User: The target is a DUF3617 domain-containing protein from Alphaproteobacteria.

Target sequence: MLRPGLSIAVLVLALAGCGQASQPIRPGEWEISRSEGARNGPGKLRSSSTRCFRNPSREADPSRKIVLEMIGSDRCDAGKVRVSGGRISGALQCPEFYAFSAHEEPTRGRYSAESVEMTVDMPVFGHVLRQTMTARRVGDC

Starting minibinder: GFSAKEIREVGKSSDFPEFYEILAQIKESNDLSKQISLLEEAVKKYAKIPALKVRIGLSFMDLFEKAVKDPNVKKSDLKRLLKIAKILSQ

Here is the predicted structure of the unmutated complex.
Amino acid sequence: MLRPGLSIAVLVLALAGCGQASQPIRPGEWEISRSEGARNGPGKLRSSSTRCFRNPSREADPSRKIVLEMIGSDRCDAGKVRVSGGRISGALQCPEFYAFSAHEEPTRGRYSAESVEMTVDMPVFGHVLRQTMTARRVGDC
Amino acid sequence: GFSAKEIREVGKSSDFPEFYEILAQIKESNDLSKQISLLEEAVKKYAKIPALKVRIGLSFMDLFEKAVKDPNVKKSDLKRLLKIAKILSQ
């Protein structure tokens, strides 16, 4: 197991690590914490709430549906937001109707069966407001 | 969204407690003309401070949405909001 076995073991560990990041988000009762603003700057606001997320259609992977429900934006199209492999990426596409101009809100994060962490960056009059959400599953509904 | 209570809590430990009181009063009011007067005060006093300008901008966006959805909105209130938008865009 010295040099030949090390090479085989290293390859196996590398392969095992590459594809093991995600499990589908579990439906249930989740505690969601939201904050807006610079991490330690003035104007940071926080709130938290609890919400039940269900999978009535019994999808094998309801992660995208649940993440989009957590975002909860009625104003913006989420067609370019990807949710798979334990990752959230892309951007919300927001029409002029609810903001003065059409714009994008870059969206990124990570999830597991019982946790979600994500950010959405919103342009506001030449500045960017980072909205951060962390969510953890706390039980069944 | 953030409630008036949550906004006031942040104000307790802020260097700008009067600013957060203005924002909380905007949240509590149902009168668009009064909300715009409060927002004008916030712009005058605080818009040169970037982190507070961002908060003013968010409050402005909420009031503008309310105004464009109201079929009985006063033209003078729309003009006041457009003037605020011009200031915030600088």
């Amino acid at each position: 197991m010295l040099r030949p076995g090390l090479s085989i073991a290293v390859l196996v560990l590398a392969l095992a690590g590459c594809g093991q990041a995600s499990q589908p988000i579990r439906p249930g009762e989740w505690e969601i914490s939201r904050s807006e603003g610079a991490r330690n700057g003035p104007g940071k606001l926080r709130s938290s709430s609890t919400r039940c997320f269900r999978n009535p259609s019994r999808e094998a992977d309801p992660s995208r549906k649940i993440v989009l429900e957590m975002i909860g934006s009625d104003r913006c199209d989420a067609g370019k937001v990807r949710v798979s492999g334990g990752r959230i990426s892309g951007a919300l596409q927001c029409p002029e109707f609810y903001a003065f101009s059409a714009h994008e809100e870059p969206t990124r994060g990570r999830y597991s069966a019982e946790s979600v962490e994500m950010t959405v960056d919103m342009p506001v009059f030449g500045h960017v407001l980072r909205q951060t959400m962390t969510a953890r599953r706390v039980g069944d509904c | 969204g953030f409630s008036a209570k949550e906004i006031r809590e942040v104000g307790k430990s802020s260097d700008f407690p009067e600013f957060y009181e203005i924002l909380a009063q905007i949240k509590e009011s149902n009168d668009l003309s009064k909300q715009i007067s409060l927002l004008e005060e916030a712009v005058k006093k605080y818009a040169k401070i970037p982190a507070l300008k961002v908060r003013i901008g968010l409050s402005f966006m909420d009031l503008f949405e309310k105004a464009v959805k109201d079929p009985n909105v006063k033209k003078s209130d729309l003009k006041r909001l457009l003037k605020i938008a011009k200031i915030l865009s600088q």

Reply: Every structure and binding outcome here is a computed prediction, not a measurement.

User: Tell me if F2K with V54L compromises predicted binding.

Reply: Yes, severely. The binder's Phe2, in a loop, rests against the target's Glu36, Leu45, Arg46 and Ser47, while Val54, in its fourth helix, meets target His127 and Leu129. Lysine trades a flat ring for a flexible, charged chain, and leucine adds bulk. The variant has no reliable pose, and either mutation could be responsible.

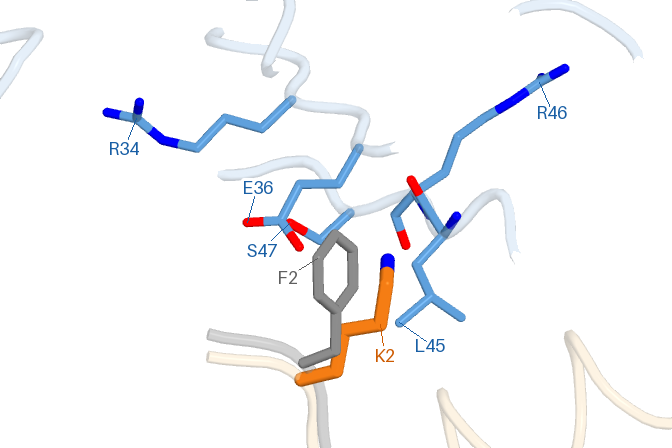
F2K overlaid on the parent's pose, with the old side chain gray, the new one orange, and target residues, including Glu36 and Leu45, blue. Only one of the repeated predictions is pictured each time, with dashes for its possible hydrogen bonds; the discussion ignores those that don't recur across predictions.

User: What would you expect F2L with L58F to do to binding strength, if anything?

Reply: Probably weaken it greatly. Leucine keeps binder position 2 hydrophobic but removes the ring. Phenylalanine enlarges the binder's Leu58, which lies against target Met122 and Leu129, and may crowd them. No convincing complex emerges, and the two effects cannot be separated.

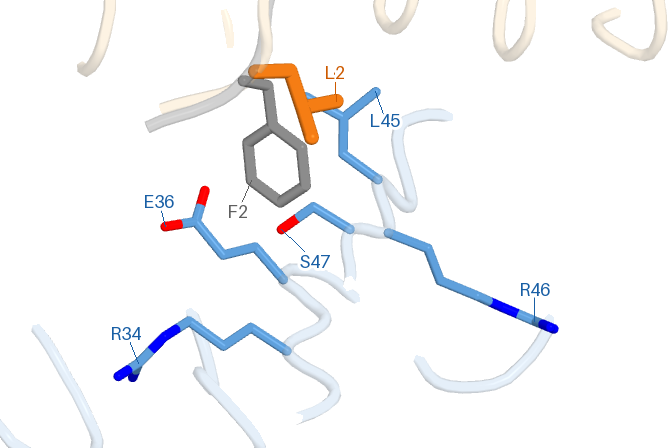
F2L overlaid on the parent's pose, near target Glu36, Leu45 and Ser47.

User: Does L88F impair modelled binding to the target?

Reply: Yes, predicted binding is impaired. Leu88, in the binder's fifth helix, sits against target Phe125. Pairing two aromatic rings sounds attractive, but the variant cannot be placed with confidence, so the site may suit leucine's shape better.

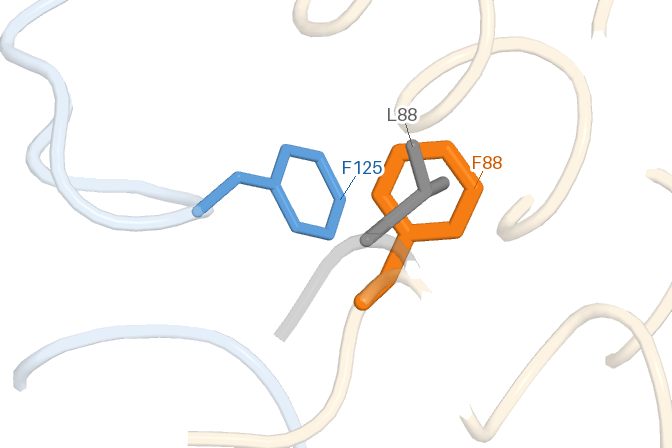
L88F beside target Phe125.

User: True or false: relative to the parent sequence, K69F would favor predicted binding.

Reply: False; it is expected to disfavor binding strongly. The binder's Lys69, in the fourth helix, has no lasting contact with the target, and with phenylalanine the pose becomes uncertain. The mutation swaps a charge for a hydrophobic ring, but the contacts do not explain the loss.

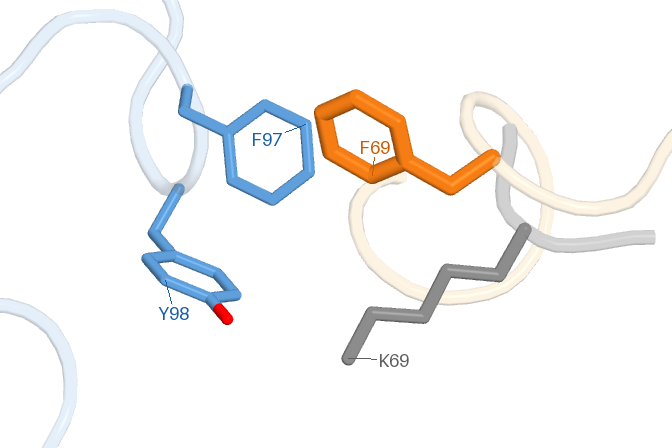
K69F overlaid on the parent's pose, near target Phe97 and Tyr98.

User: Is the Y20L, L88R variant predicted to be a weaker or stronger partner for the target?

Reply: Much weaker, the prediction suggests. Tyr20, in the binder's second helix, touches target Gly43 and hydrogen-bonds to its backbone, which a leucine side chain cannot do. Arginine at binder position 88 brings a charge to the nonpolar target Phe125. Either could explain why no dependable pose is found.

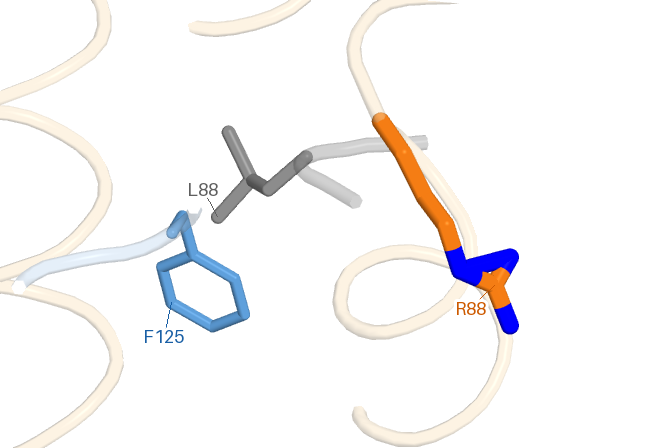
L88R overlaid on the parent's pose, beside target Phe125.

User: Tell me if R55N compromises computed binding.

Reply: Yes, predicted binding is compromised. Arg55, in the binder's fourth helix, forms a salt bridge with target Glu36, hydrogen-bonds to the backbones of Glu36 and Gly43, and leans on Gly43 and Leu45. Asparagine leaves the pose unresolved, perhaps because it is too small to both reach the backbone and cover Leu45.

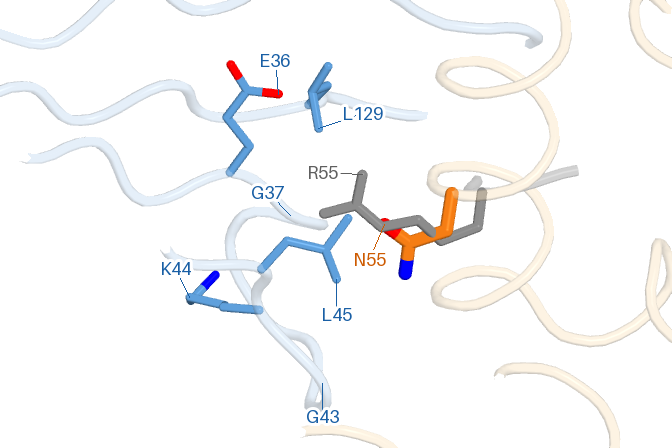
R55N among target Glu36, Gly43 and Leu45.

User: What would you expect from F2Y with L88T?

Reply: Probably far weaker binding. Tyrosine adds a hydroxyl to the binder ring that lies along target Leu45 to Ser47, while the smaller, polar threonine offers target Phe125 less hydrophobic surface. Without a trustworthy pose, neither can be singled out.

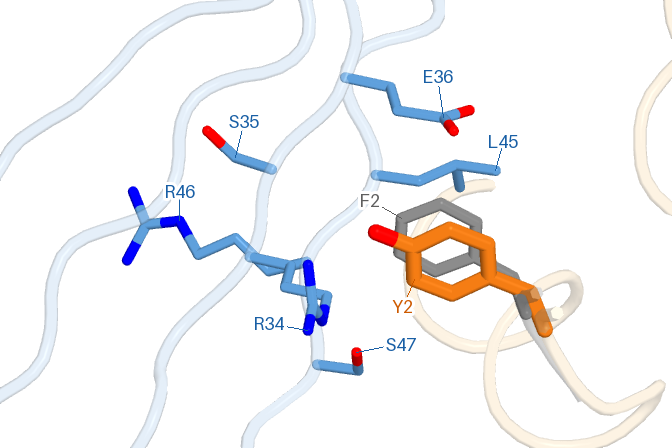
F2Y overlaid on the parent's pose, near target Glu36, Leu45 and Arg46.

User: Does A85F impair predicted binding?

Reply: No, it improves predicted binding. Ala85, in the binder's fifth helix, only grazes target Phe125, whereas phenylalanine reaches target Ala99, Phe100 and Phe125. The ring seems to fill spare room against an aromatic patch. This design becomes the parent sequence.

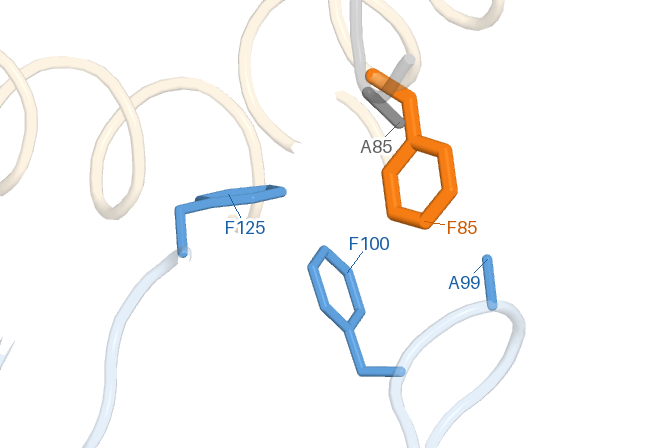
A85F beside target Ala99, Phe100 and Phe125.

User: True or false: relative to the new parent sequence, V68M would favor modelled binding.

Reply: False; it is predicted to disfavor binding. Valine and methionine at this position in the binder's fourth helix both touch target Tyr98, so the longer chain gains no new partner. Elsewhere, binder Leu52 loses contact with target Pro42, which may reflect a shift in the fit. The parent sequence keeps Val68.

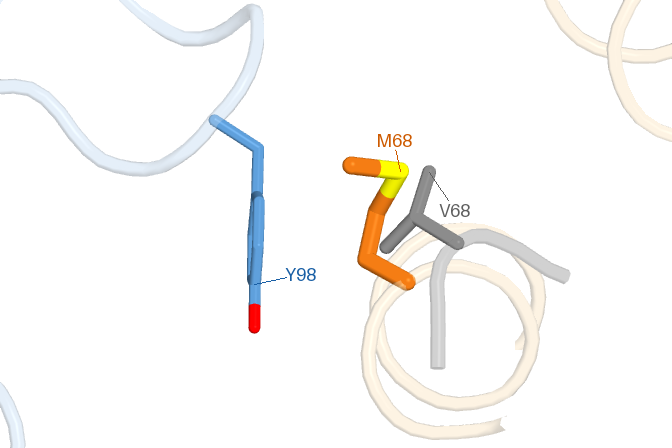
V68M beside target Tyr98.

User: Is the K53I, L88F variant expected to be a weaker or stronger partner?

Reply: Far weaker, as modelled. Lys53, in the binder's fourth helix, touches target His127; isoleucine keeps that contact and adds target Phe125, which binder Phe88 also meets. However, binder Pro50 leaves target His127 and binder Leu52 leaves target Pro42. L88F is unfavorable alone on the starting sequence, so the share of K53I is unclear.

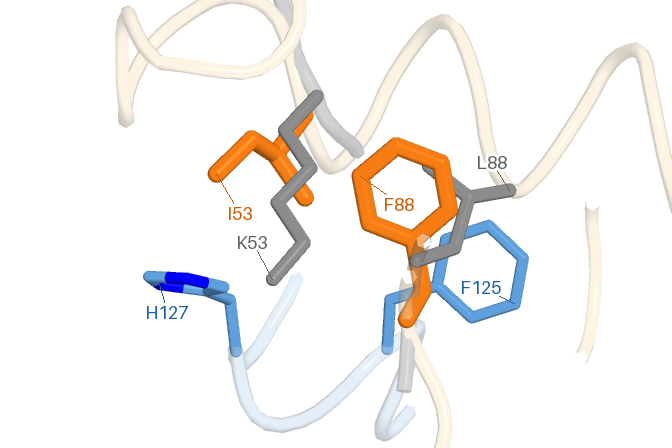
K53I and L88F with target Phe125 and His127.

User: Tell me if L88I compromises predicted binding.

Reply: Yes, heavily. The binder's Leu88 contacts target Phe125, but its isomer yields no credible pose. Isoleucine branches closer to the backbone and suits helices somewhat less, so hydrophobicity alone appears insufficient here.

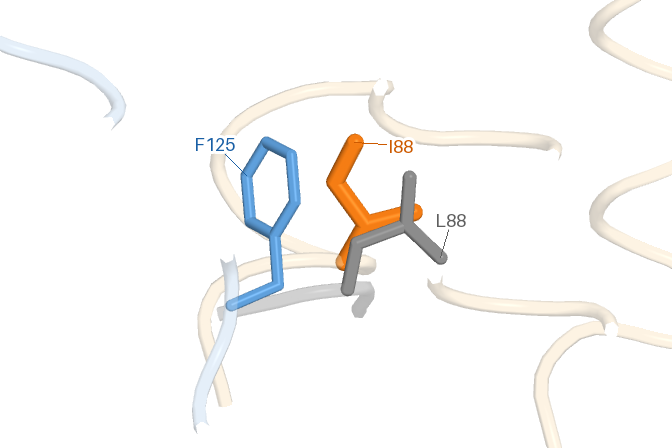
L88I beside target Phe125.

User: What would you expect R55H with V68M to do to binding strength?

Reply: Probably strengthen it greatly. The binder's His55 gives up arginine's salt bridge and hydrogen bond to target Glu36, but keeps the bond to the Gly43 backbone and the contact with Leu45. Binder Met68 still meets target Tyr98. Elsewhere, binder Tyr20 regains its contact and hydrogen bond with target Gly43, and binder Val54 moves from target Val124 to Ala38, while binder Ala51 and Leu52 release target Pro42.

Because V68M alone is unfavorable on the same parent sequence, the gain points to histidine, at least alongside Met68. Its compact ring may combine hydrogen bonding with a flat packing face that asparagine cannot match. Both mutations join the parent sequence.

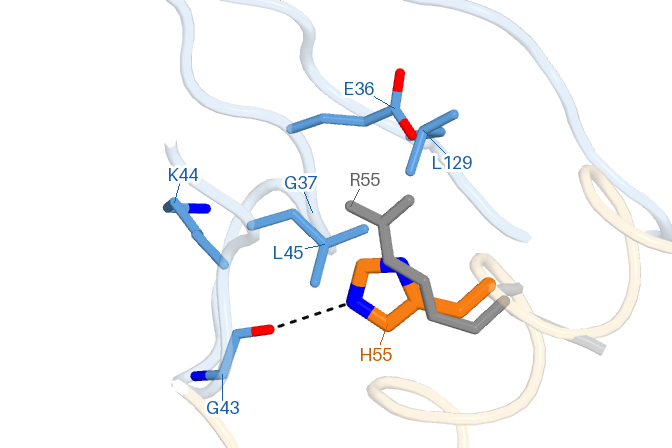
R55H among target Glu36, Gly43 and Leu45.

User: Does F2M with V10K impair computed binding?

Reply: Yes, predicted binding is badly impaired. Val10, in the binder's first helix, nestles against target Gly43, Lys44 and Leu45, so lysine would bring a positive charge near Lys44. Methionine also removes the binder's Phe2 ring from target Leu45 and its neighbors. The pose is uncertain, and both mutations are plausible causes.

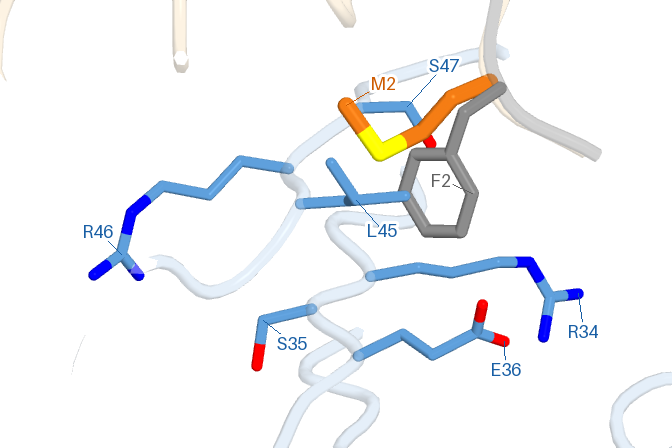
F2M overlaid on the parent's pose, near target Glu36, Leu45 and Ser47.

User: True or false: relative to the parent sequence, F2L with L88M would favor predicted binding.

Reply: False; it is expected to disfavor binding sharply. Binder Leu2 retains target Leu45 and Ser47 but loses Glu36 and Arg46, while binder Met88 still touches target Phe125. The binder's Glu6, Tyr20 and Leu58 also part from target Ser47, Gly43 and Met122, respectively. Leucine seems to cover less surface than the ring, though L88M may contribute to the loss.

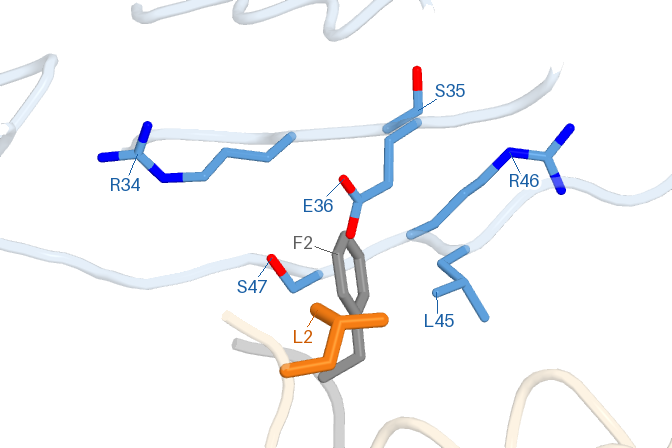
F2L near target Glu36, Leu45, Arg46 and Ser47.

User: Is the L88Y variant modelled as a weaker or stronger partner?

Reply: Much weaker, by prediction. Like leucine, tyrosine touches target Phe125, and binder Met61 gains target Val124. But binder Lys53 loses its hydrogen bond to the Phe125 backbone, and binder Val10 and Phe64 lose target Gly43 and Tyr98, respectively. As with phenylalanine, a bulky ring here may unsettle the wider interface.

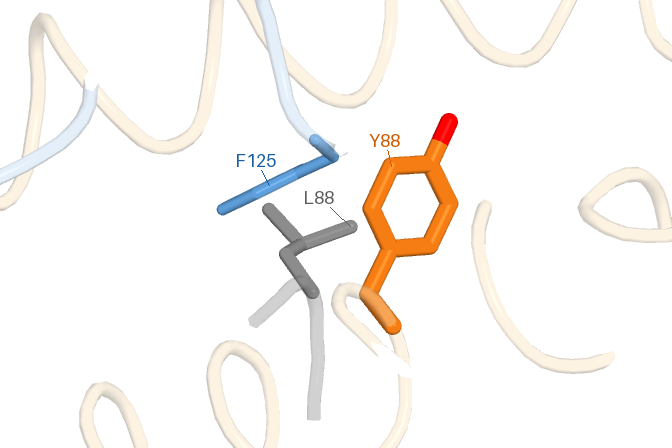
L88Y beside target Phe125.

User: Tell me if L58V compromises predicted binding.

Reply: It doesn't; predicted binding strengthens. The binder's Leu58 presses on target Met122, whereas valine only brushes target Glu36, Met122, Val124 and Leu129. Binder Met61 gains contact with target Val124, so the smaller side chain may let the helix settle more comfortably. L58V is carried forward.

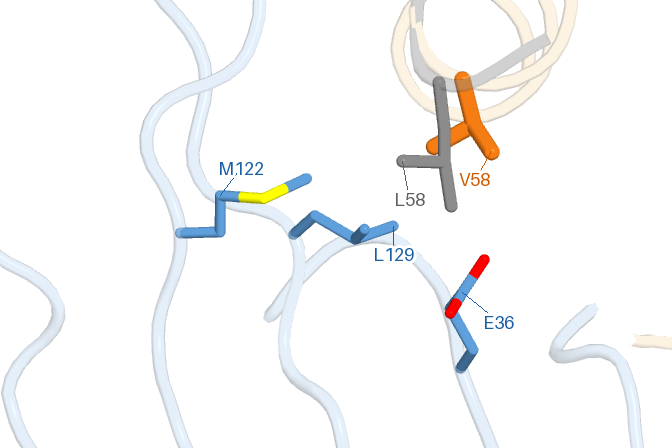
L58V near target Glu36, Met122 and Leu129.

User: Which design is best overall, and what does this target want from a binder?

Reply: The best carries R55H, L58V, V68M and A85F. It has a confidently modelled interface and is predicted to bind far better than the starting sequence.

Final sequence: GFSAKEIREVGKSSDFPEFYEILAQIKESNDLSKQISLLEEAVKKYAKIPALKVHIGVSFMDLFEKAMKDPNVKKSDLKRLLKIFKILSQ

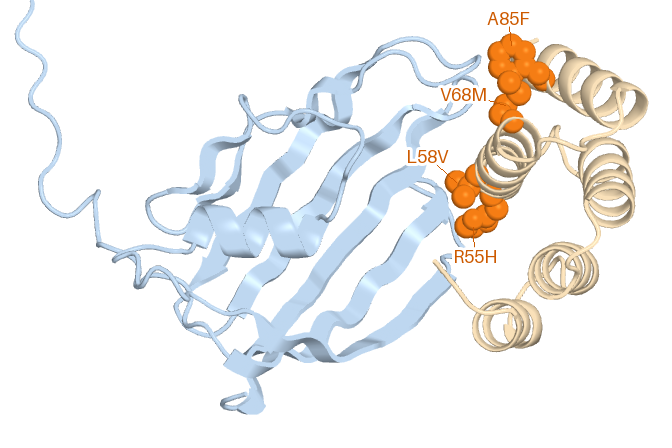
The final complex, with the target pale blue, the binder pale orange and the side chains that differ from the start as orange spheres.

The predictions favor hydrophobic cover over the target's aromatic patch of Tyr98, Phe100 and Phe125, supplied by the binder's Phe60, Met61, Phe64, Met68, Phe85 and Leu88. Position 85 benefits from a large ring, while position 88 prefers leucine to phenylalanine, tyrosine or isoleucine. Met68 has no demonstrated benefit of its own.

Around target Gly43 and Leu45, they favor side chains that both pack and hydrogen-bond to the backbone, as binder Tyr20 and His55 do; the salt bridge to target Glu36 appears dispensable. Binder Phe2 and Val10 also cover Leu45 and seem worth keeping, although each is only ever changed alongside another mutation. Near target Met122, the smaller valine is preferred at binder position 58.

The predictions argue against asparagine at binder position 55, phenylalanine at 69 and, less certainly, added bulk at 58 or new charges on hydrophobic contacts.